User: The target is an ATP-cone domain-containing protein from Tissierellia bacterium.

Target sequence: MNVIKKNGRQESFQADKLALSAINTAGDLSQTITNKEGQMIAADVFKIVRQIRGDDGLTSVYELRTILGNVLKQFGYKRVAQHYLCGGLEP

Starting nanobody sequence: QVQLVESGGGLVQAGGSLRLSCAASGSDFNIYLMGWYRQAPGKQRELVAAISYLGSTDYADSVKGRFTISRDNAKNTVYLQMNSLKPGDTAVYYCNLEARRDGTKYDYWGQGTQVTVSS

Backbone model:
């Protein structure tokens, strides 16, 4: 699974980087996502993106942030989710 | 409120197997994490296995390859298949559910079920 970044470069999918992003964003908002929760959330995001794109598929940073935001919103992290659904997608 | 019903504990010989189950009923909370913890006499409660709503898992190193966690989201039920049991697995096993609403965590615990592994 490869990811097209905002600058057009491709990188392999990195679950730990996604988990750390969510944990740090929660901390900035005075909420706690534990390391265990963050890792499991990132693994769930990976499952969703694989279902959409296939095992050897290509995704974008924008698609990943949207999926992450939706997972966070579904499981009670509404304020953390809005960081990914609104702030990262505005021109 | 969430109510938990645990079953499946007991006495088993080393090398044997047991399957624990825990069914959750009650409120409209989305239950993201379900799992099993255990506590042996004189020790702190420790994580055994956890499973997310979409099936991502986390295992304690001491049980990897021997224990398998699974869940049925339609029934809000979590299972722990325990194979190749060792005397060191002897403990009270607790079902745990973690639900969150707007960052607030709600934890629910079962009453515990005894697992005893004889040598």
């Amino acid at each position: 699974m490869n990811v097209i970044k905002k600058n057009g470069r491709q990188e392999s999918f990195q679950a730990d980087k996604l988990a750390l992003s969510a944990i740090n964003t929660a901390g900035d908002l005075s909420q706690t996502i534990t390391n265990k929760e963050g890792q499991m959330i990132a693994a769930d995001v990976f499952k969703i993106v694989r279902q959409i794109r296939g095992d050897d598929g290509l995704t974008s940073v924008y698609e990943l942030r949207t999926i992450l935001g939706n997972v966070l919103k579904q499981f009670g992290y509404k304020r953390v989710a809005q960081h990914y659904l609104c702030g990262g997608l505005e021109p | 409120q969430v109510q938990l019903v645990e079953s499946g504990g007991g006495l088993v010989q080393a090398g044997g197997s047991l399957r624990l189950s825990c069914a959750a009923s009650g409120s409209d909370f989305n239950i993201y994490l379900m799992g099993w913890y255990r506590q042996a006499p004189g020790k702190q409660r420790e994580l055994v296995a956890a499973i997310s709503y979409l099936g991502s898992t986390d295992y304690a190193d001491s049980v990897k390859g021997r224990f398998t966690i699974s869940r049925d989201n339609a029934k809000n039920t979590v299972y722990l298949q325990m194979n190749s049991l060792k005397p060191g697995d002897t403990a009270v096993y607790y079902c745990n559910l973690e639900a969150r609403r707007d960052g607030t965590k709600y934890d629910y615990w079962g009453q515990g079920t005894q697992v005893t592994v004889s040598s």

Advisor: All structures and binding outcomes here are computed predictions, not measurements.

User: Numbering each chain sequentially, what do Tyr32→Lys and Leu33→Ser do in the nanobody's CDR1?

Advisor: This mutant is predicted to bind far worse. Tyr32 originally hydrogen-bonds to the target's Asp44 and the backbone of Met40 and Ile41, and rests against Ile41 and Phe75, while Leu33 covers Met40. The mutant has no reliable pose, plausibly because two polar replacements strip away nonpolar contact. The starting sequence remains the working design.

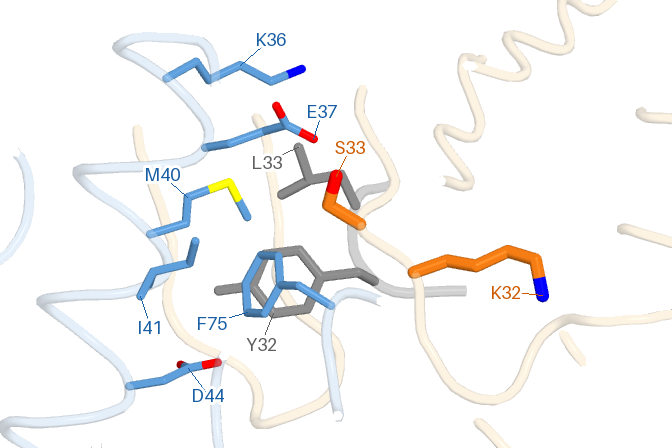
Tyr32→Lys and Leu33→Ser near the target's Met40, Ile41, Asp44 and Phe75, with old side chains gray, new ones orange and target residues blue. Each close-up shows one of several predicted models, with close polar atoms joined by dashes; the description keeps to bonds found in a majority of the models.

User: What about Leu33→Lys with Leu54→Asn in CDR2?

Advisor: The pair comes out far behind in the prediction. Leu33 lies against the target's Met40, and Leu54 against Asp44 and Ile48. Charged or polar groups probably suit those contacts poorly, but the model cannot place the mutant with confidence, and neither substitution can be singled out.

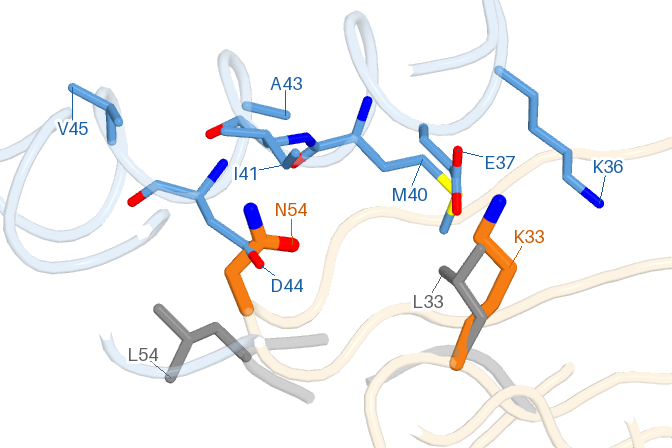
Leu33→Lys and Leu54→Asn, overlaid on the earlier pose, near the target's Met40, Ile41 and Asp44.

User: And Ser56→Val in CDR2 with Gly103→Tyr in CDR3?

Advisor: The mutant is predicted to bind far worse. Ser56 touches the target's Ala43 and hydrogen-bonds to Asp44, while Gly103 makes a backbone-to-backbone hydrogen bond with Gly76. Valine lacks serine's hydroxyl, and tyrosine adds considerable bulk. Either could matter, and no dependable pose emerges to tell which.

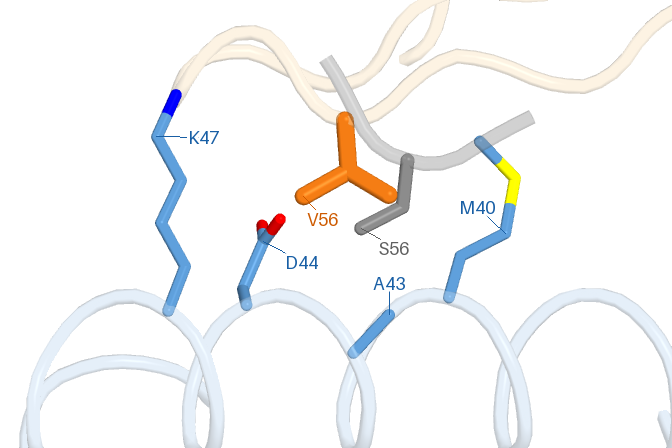
Ser56→Val beside the target's Met40, Ala43, Asp44 and Lys47.

User: What does Gly103→Val do alone?

Advisor: It comes out about level in the prediction. The backbone bond to the target's Gly76 gives way to glancing contacts with Gln31 and Arg79. The nanobody's Arg100 loses its salt bridge to Glu37 but settles against Gly76. Glycine therefore seems dispensable here, though the working design keeps it.

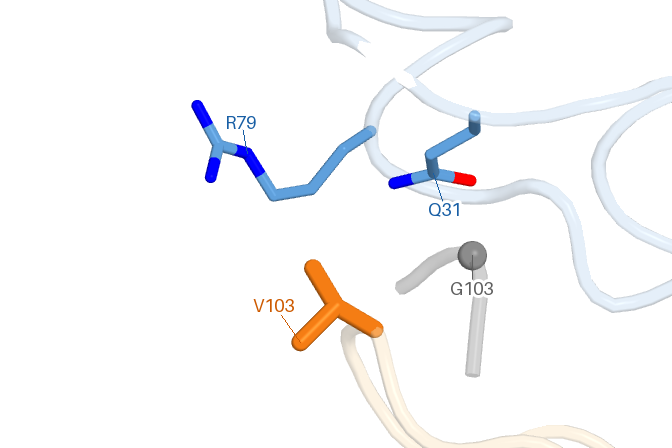
Gly103→Val near the target's Gln31 and Arg79, with the old binder overlaid on the new pose.

User: How does Asp58→Leu in CDR2 fare?

Advisor: It is predicted to bind better. Aspartate only grazes the target's Met40, whereas leucine fits against both Met40 and Gln39. Putting a nonpolar side chain beside methionine, in place of a charge that is costly to bury, likely explains the gain. Leu58 joins the working design.

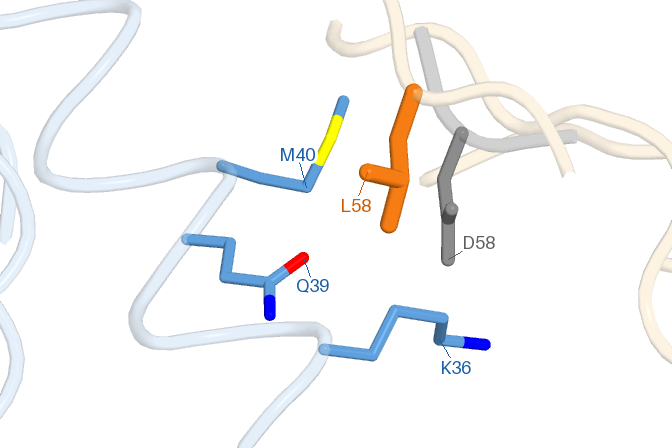
Asp58→Leu beside the target's Lys36, Gln39 and Met40.

User: What about Gly55→Asp, also in CDR2?

Advisor: This mutant is predicted to bind about as well as the working design. Both residues merely brush the target's Lys47, and no salt bridge forms despite the opposite charges. Gly55 stays.

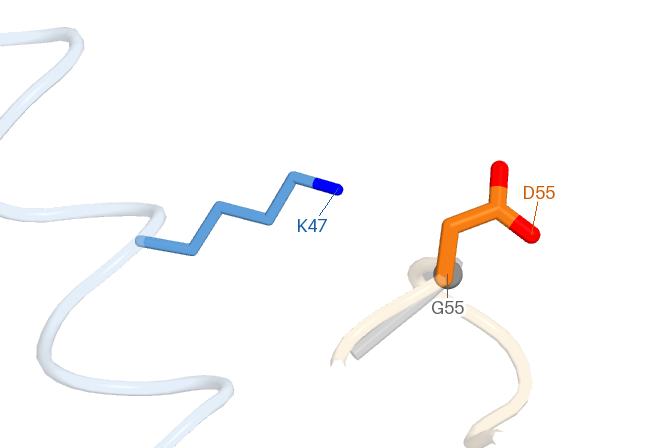
Gly55→Asp near the target's Lys47.

User: And Ser56→Thr with Arg100→Lys in CDR3?

Advisor: Together they come out far behind in the prediction. Ser56 contacts the target's Ala43 and bonds to Asp44. Arg100 forms a salt bridge with Glu37, lies along Gly76 and Tyr77, and hydrogen-bonds to Tyr77. The substitutions preserve the hydroxyl and the positive charge, yet the mutant has no trustworthy pose, so the contacts leave the drop unexplained.

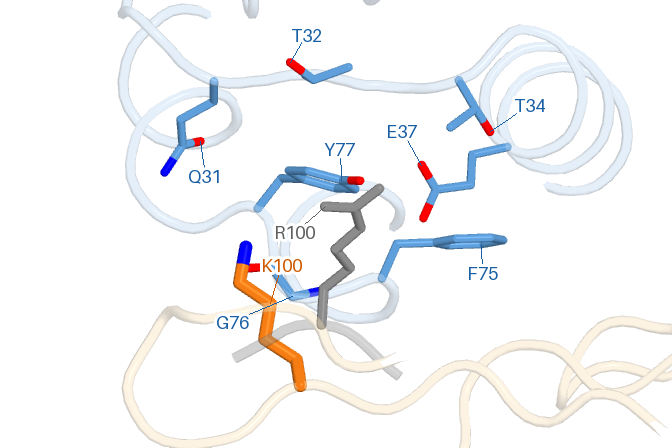
Arg100→Lys near the target's Glu37, Gly76 and Tyr77.

User: What happens with Ser52→Gly and Leu54→Glu in CDR2?

Advisor: The mutant is predicted to bind far worse. Ser52 hydrogen-bonds to the target's Asp44, while Leu54 sits against Asp44 and Ile48 and bonds to Lys47 through its backbone. The new pose is uncertain, but removing a hydroxyl partner of Asp44 while bringing a negative charge near it is a plausible cause.

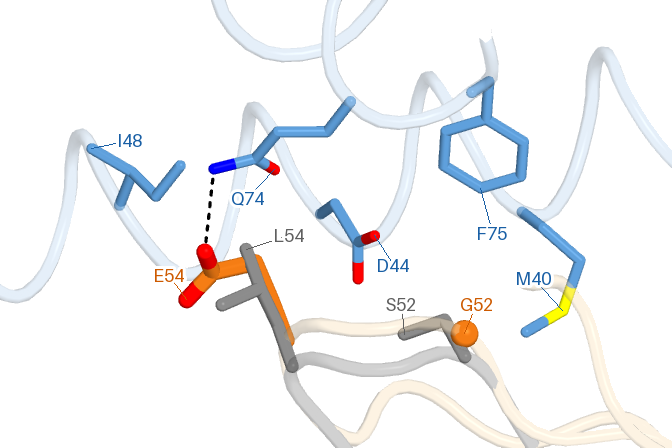
Ser52→Gly and Leu54→Glu near the target's Met40, Asp44 and Ile48.

User: And Ser52→Asp with Tyr53→Val?

Advisor: This pair comes out behind in the prediction. Asp52 touches the target's Met40 and Phe75, but replaces the hydrogen bond to Asp44 with a nearby like charge. Val53 hardly reaches Gln74, which tyrosine leans on, and the nanobody's Leu54 loses contact with Ile48. Repulsion and looser packing may both contribute.

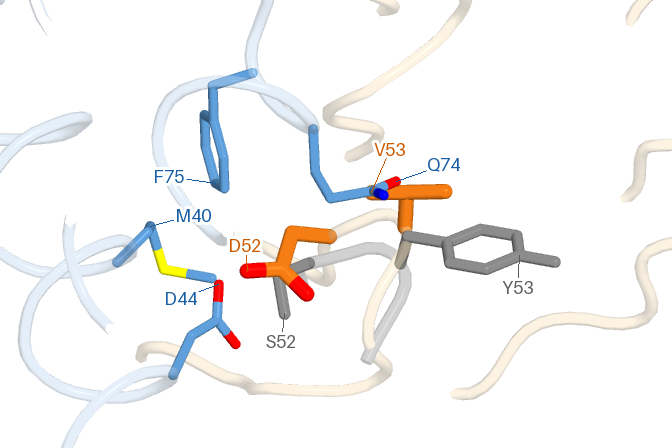
Ser52→Asp and Tyr53→Val near the target's Met40, Asp44, Gln74 and Phe75.

User: What do Leu33→Val and Arg100→Leu do?

Advisor: This mutant is predicted to bind better. Position 33 shifts from the target's Met40 to Phe75. Leu100 gives up arginine's bonds to Glu37 and Tyr77 and nestles against Gln74 and Gly76. Elsewhere in the nanobody, Tyr32 gains a hydrogen bond to Asp44 and contact with Gln74, while Ser56 leaves Ala43. A closer fit around Gln74 and Phe75 may outweigh the lost salt bridge, though the credit cannot be divided. Both substitutions enter the working design.

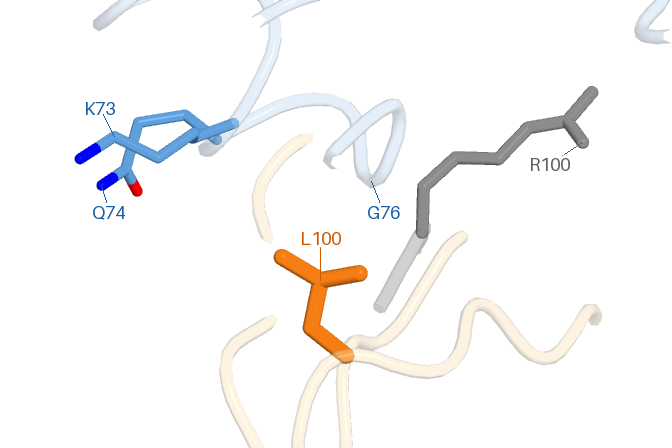
Arg100→Leu near the target's Lys73, Gln74 and Gly76, with the old binder overlaid on the new pose.

User: How about Leu54→Gly with Gly103→Lys?

Advisor: The combination comes out far behind in the prediction. Leu54 covers the target's Asp44 and Ile48, whereas Gly103 now only skims Gly76. Losing the leucine side chain is a reasonable suspect, but without a credible pose, an effect of the lysine cannot be excluded.

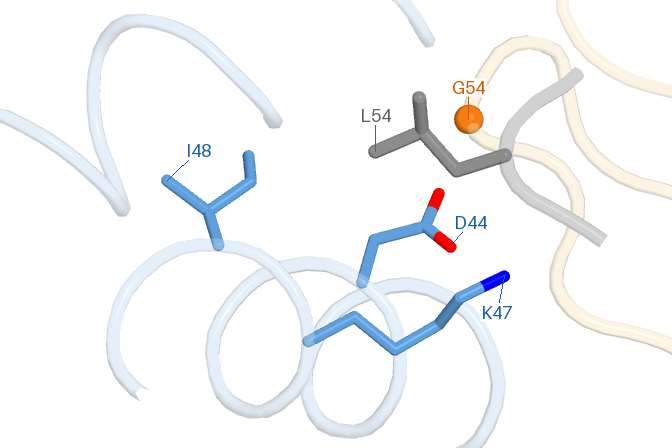
Leu54→Gly beside the target's Asp44, Lys47 and Ile48.

User: And Phe29→Leu in CDR1 with Leu58→Val?

Advisor: The mutant comes out ahead in the prediction. Neither residue at 29 makes lasting contact with the target, and Val58 touches Lys36 and Met40, as Leu58 does in the working design. The nanobody's Asn30 even loses a hydrogen bond to Gln74, so the contacts do not explain the gain. Both substitutions are carried forward.

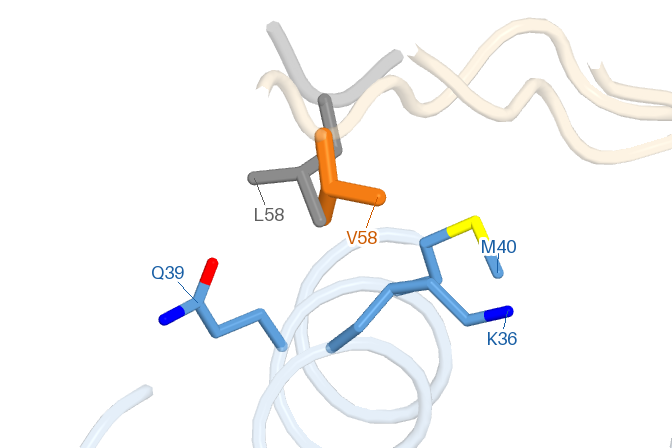
Leu58→Val beside the target's Lys36, Gln39 and Met40.

User: What about Ser56→Thr with Thr57→Ser in CDR2?

Advisor: They come out roughly even with the working design in the prediction. Thr56 keeps the hydrogen bond to the target's Asp44, adds one to Lys47, and touches Met40 and Ala43. Ser57 loses a faint contact with Met40, and the nanobody's Lys64 approaches the like-charged Lys36. These effects may cancel, and neither substitution is kept. Threonine's tolerance here hints that Lys100 drove the earlier drop, although the surrounding sequence differs.

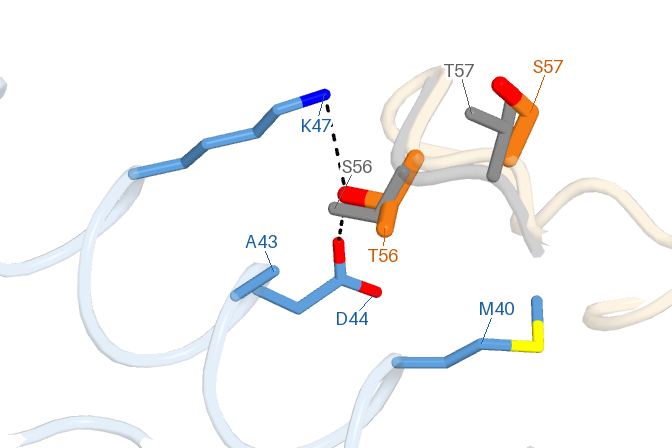
Ser56→Thr and Thr57→Ser near the target's Met40, Ala43, Asp44 and Lys47.

User: What do Leu29→Phe and Lys105→Arg in CDR3 do?

Advisor: This mutant is predicted to bind far worse. Arg105 retains lysine's salt bridge to the target's Glu37 and hydrogen bond to Tyr77, but loses its packing against Gly76. Position 29 still has no stable target contact, and the nanobody's Tyr32 loses its bond to Asp44. The loops may sit differently, but either substitution could be responsible.

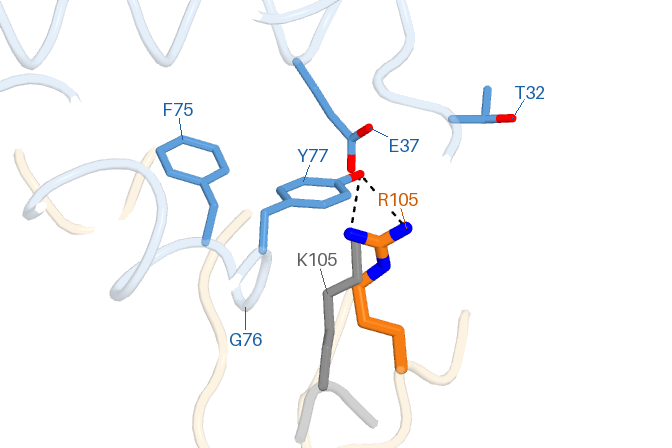
Lys105→Arg near the target's Glu37, Gly76 and Tyr77.

User: And Leu54→Ala with Val58→Glu?

Advisor: The prediction puts this pair far behind. Ala54 still touches the target's Asp44 but loses Ile48 and the backbone bond to Lys47. Glu58 keeps Met40 but loses Lys36, despite their opposite charges. In the nanobody, Tyr32 releases Asp44 and Leu100 slides from Gln74 to Gly76. New contacts from Tyr53 to Gln74 and Ser56 to the Asp44 backbone apparently cannot offset the reduced nonpolar packing.

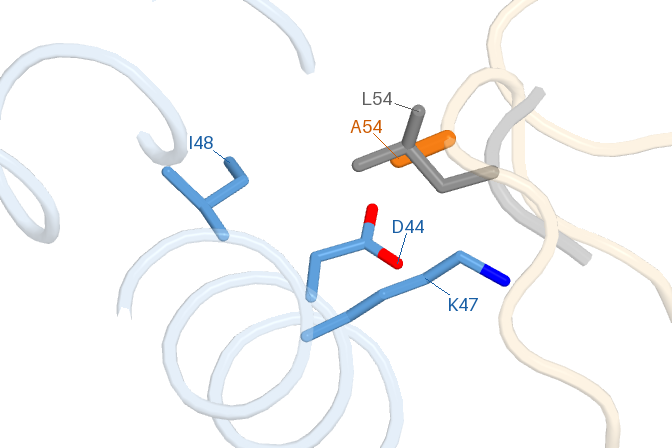
Leu54→Ala beside the target's Asp44, Lys47 and Ile48.

User: How do Val58→Thr and Lys105→Phe fare?

Advisor: The mutant is predicted to bind far worse. Val58 rests on the target's Lys36 and Met40, while Lys105 pairs with Glu37, touches Gly76 and hydrogen-bonds to Tyr77. No convincing pose is found. Threonine brings a hydroxyl to a nonpolar contact and phenylalanine cannot form the salt bridge, so both may hurt.

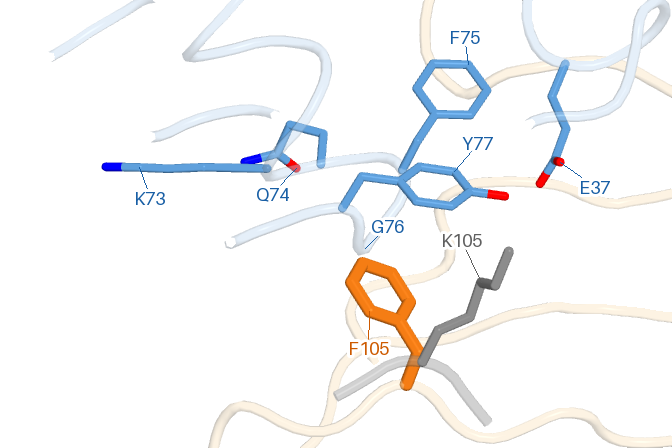
Lys105→Phe, overlaid on the earlier pose, near the target's Glu37, Gly76 and Tyr77.

User: Which design is best overall?

Advisor: The working design, carrying Phe29→Leu, Leu33→Val, Asp58→Val and Arg100→Leu, is predicted to bind far better than the start, with moderate confidence in its modelled interface.

Final sequence: QVQLVESGGGLVQAGGSLRLSCAASGSDLNIYVMGWYRQAPGKQRELVAAISYLGSTVYADSVKGRFTISRDNAKNTVYLQMNSLKPGDTAVYYCNLEALRDGTKYDYWGQGTQVTVSS

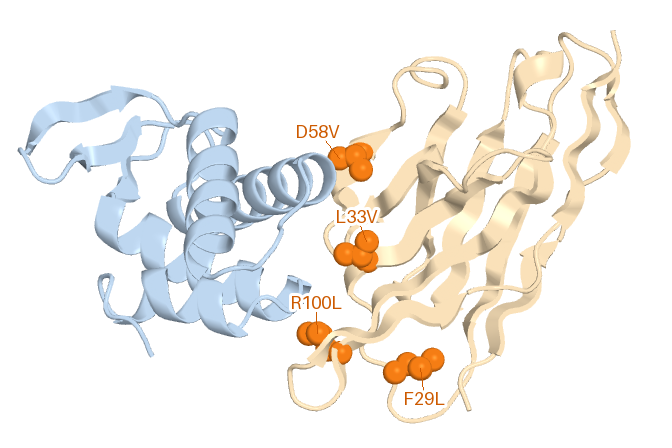
The final complex, with the target pale blue, the binder pale orange and side chains that differ from the start as orange spheres.

User: What does this target want from a binder?

Advisor: The predictions favor nonpolar side chains over the target's helices: nanobody Val33 on Met40 and Phe75, valine or leucine at 58 on Met40, Leu54 reaching Ile48, and Leu100 on Gln74. They also favor hydroxyls around the target's Asp44, supplied by Tyr32, Ser52 and serine or threonine at 56, with Tyr32's ring against Gln74 and Phe75. Nanobody Lys105 provides a positive partner for the target's Glu37 and a hydrogen bond to Tyr77.

The predictions disfavor acidic residues at nanobody positions 52 and 54 near the target's Asp44, polar or charged residues at 33 and 58, shrinking Leu54, and replacing Tyr32 or Lys105. Most of that evidence comes from paired substitutions, so it is less certain for any single position.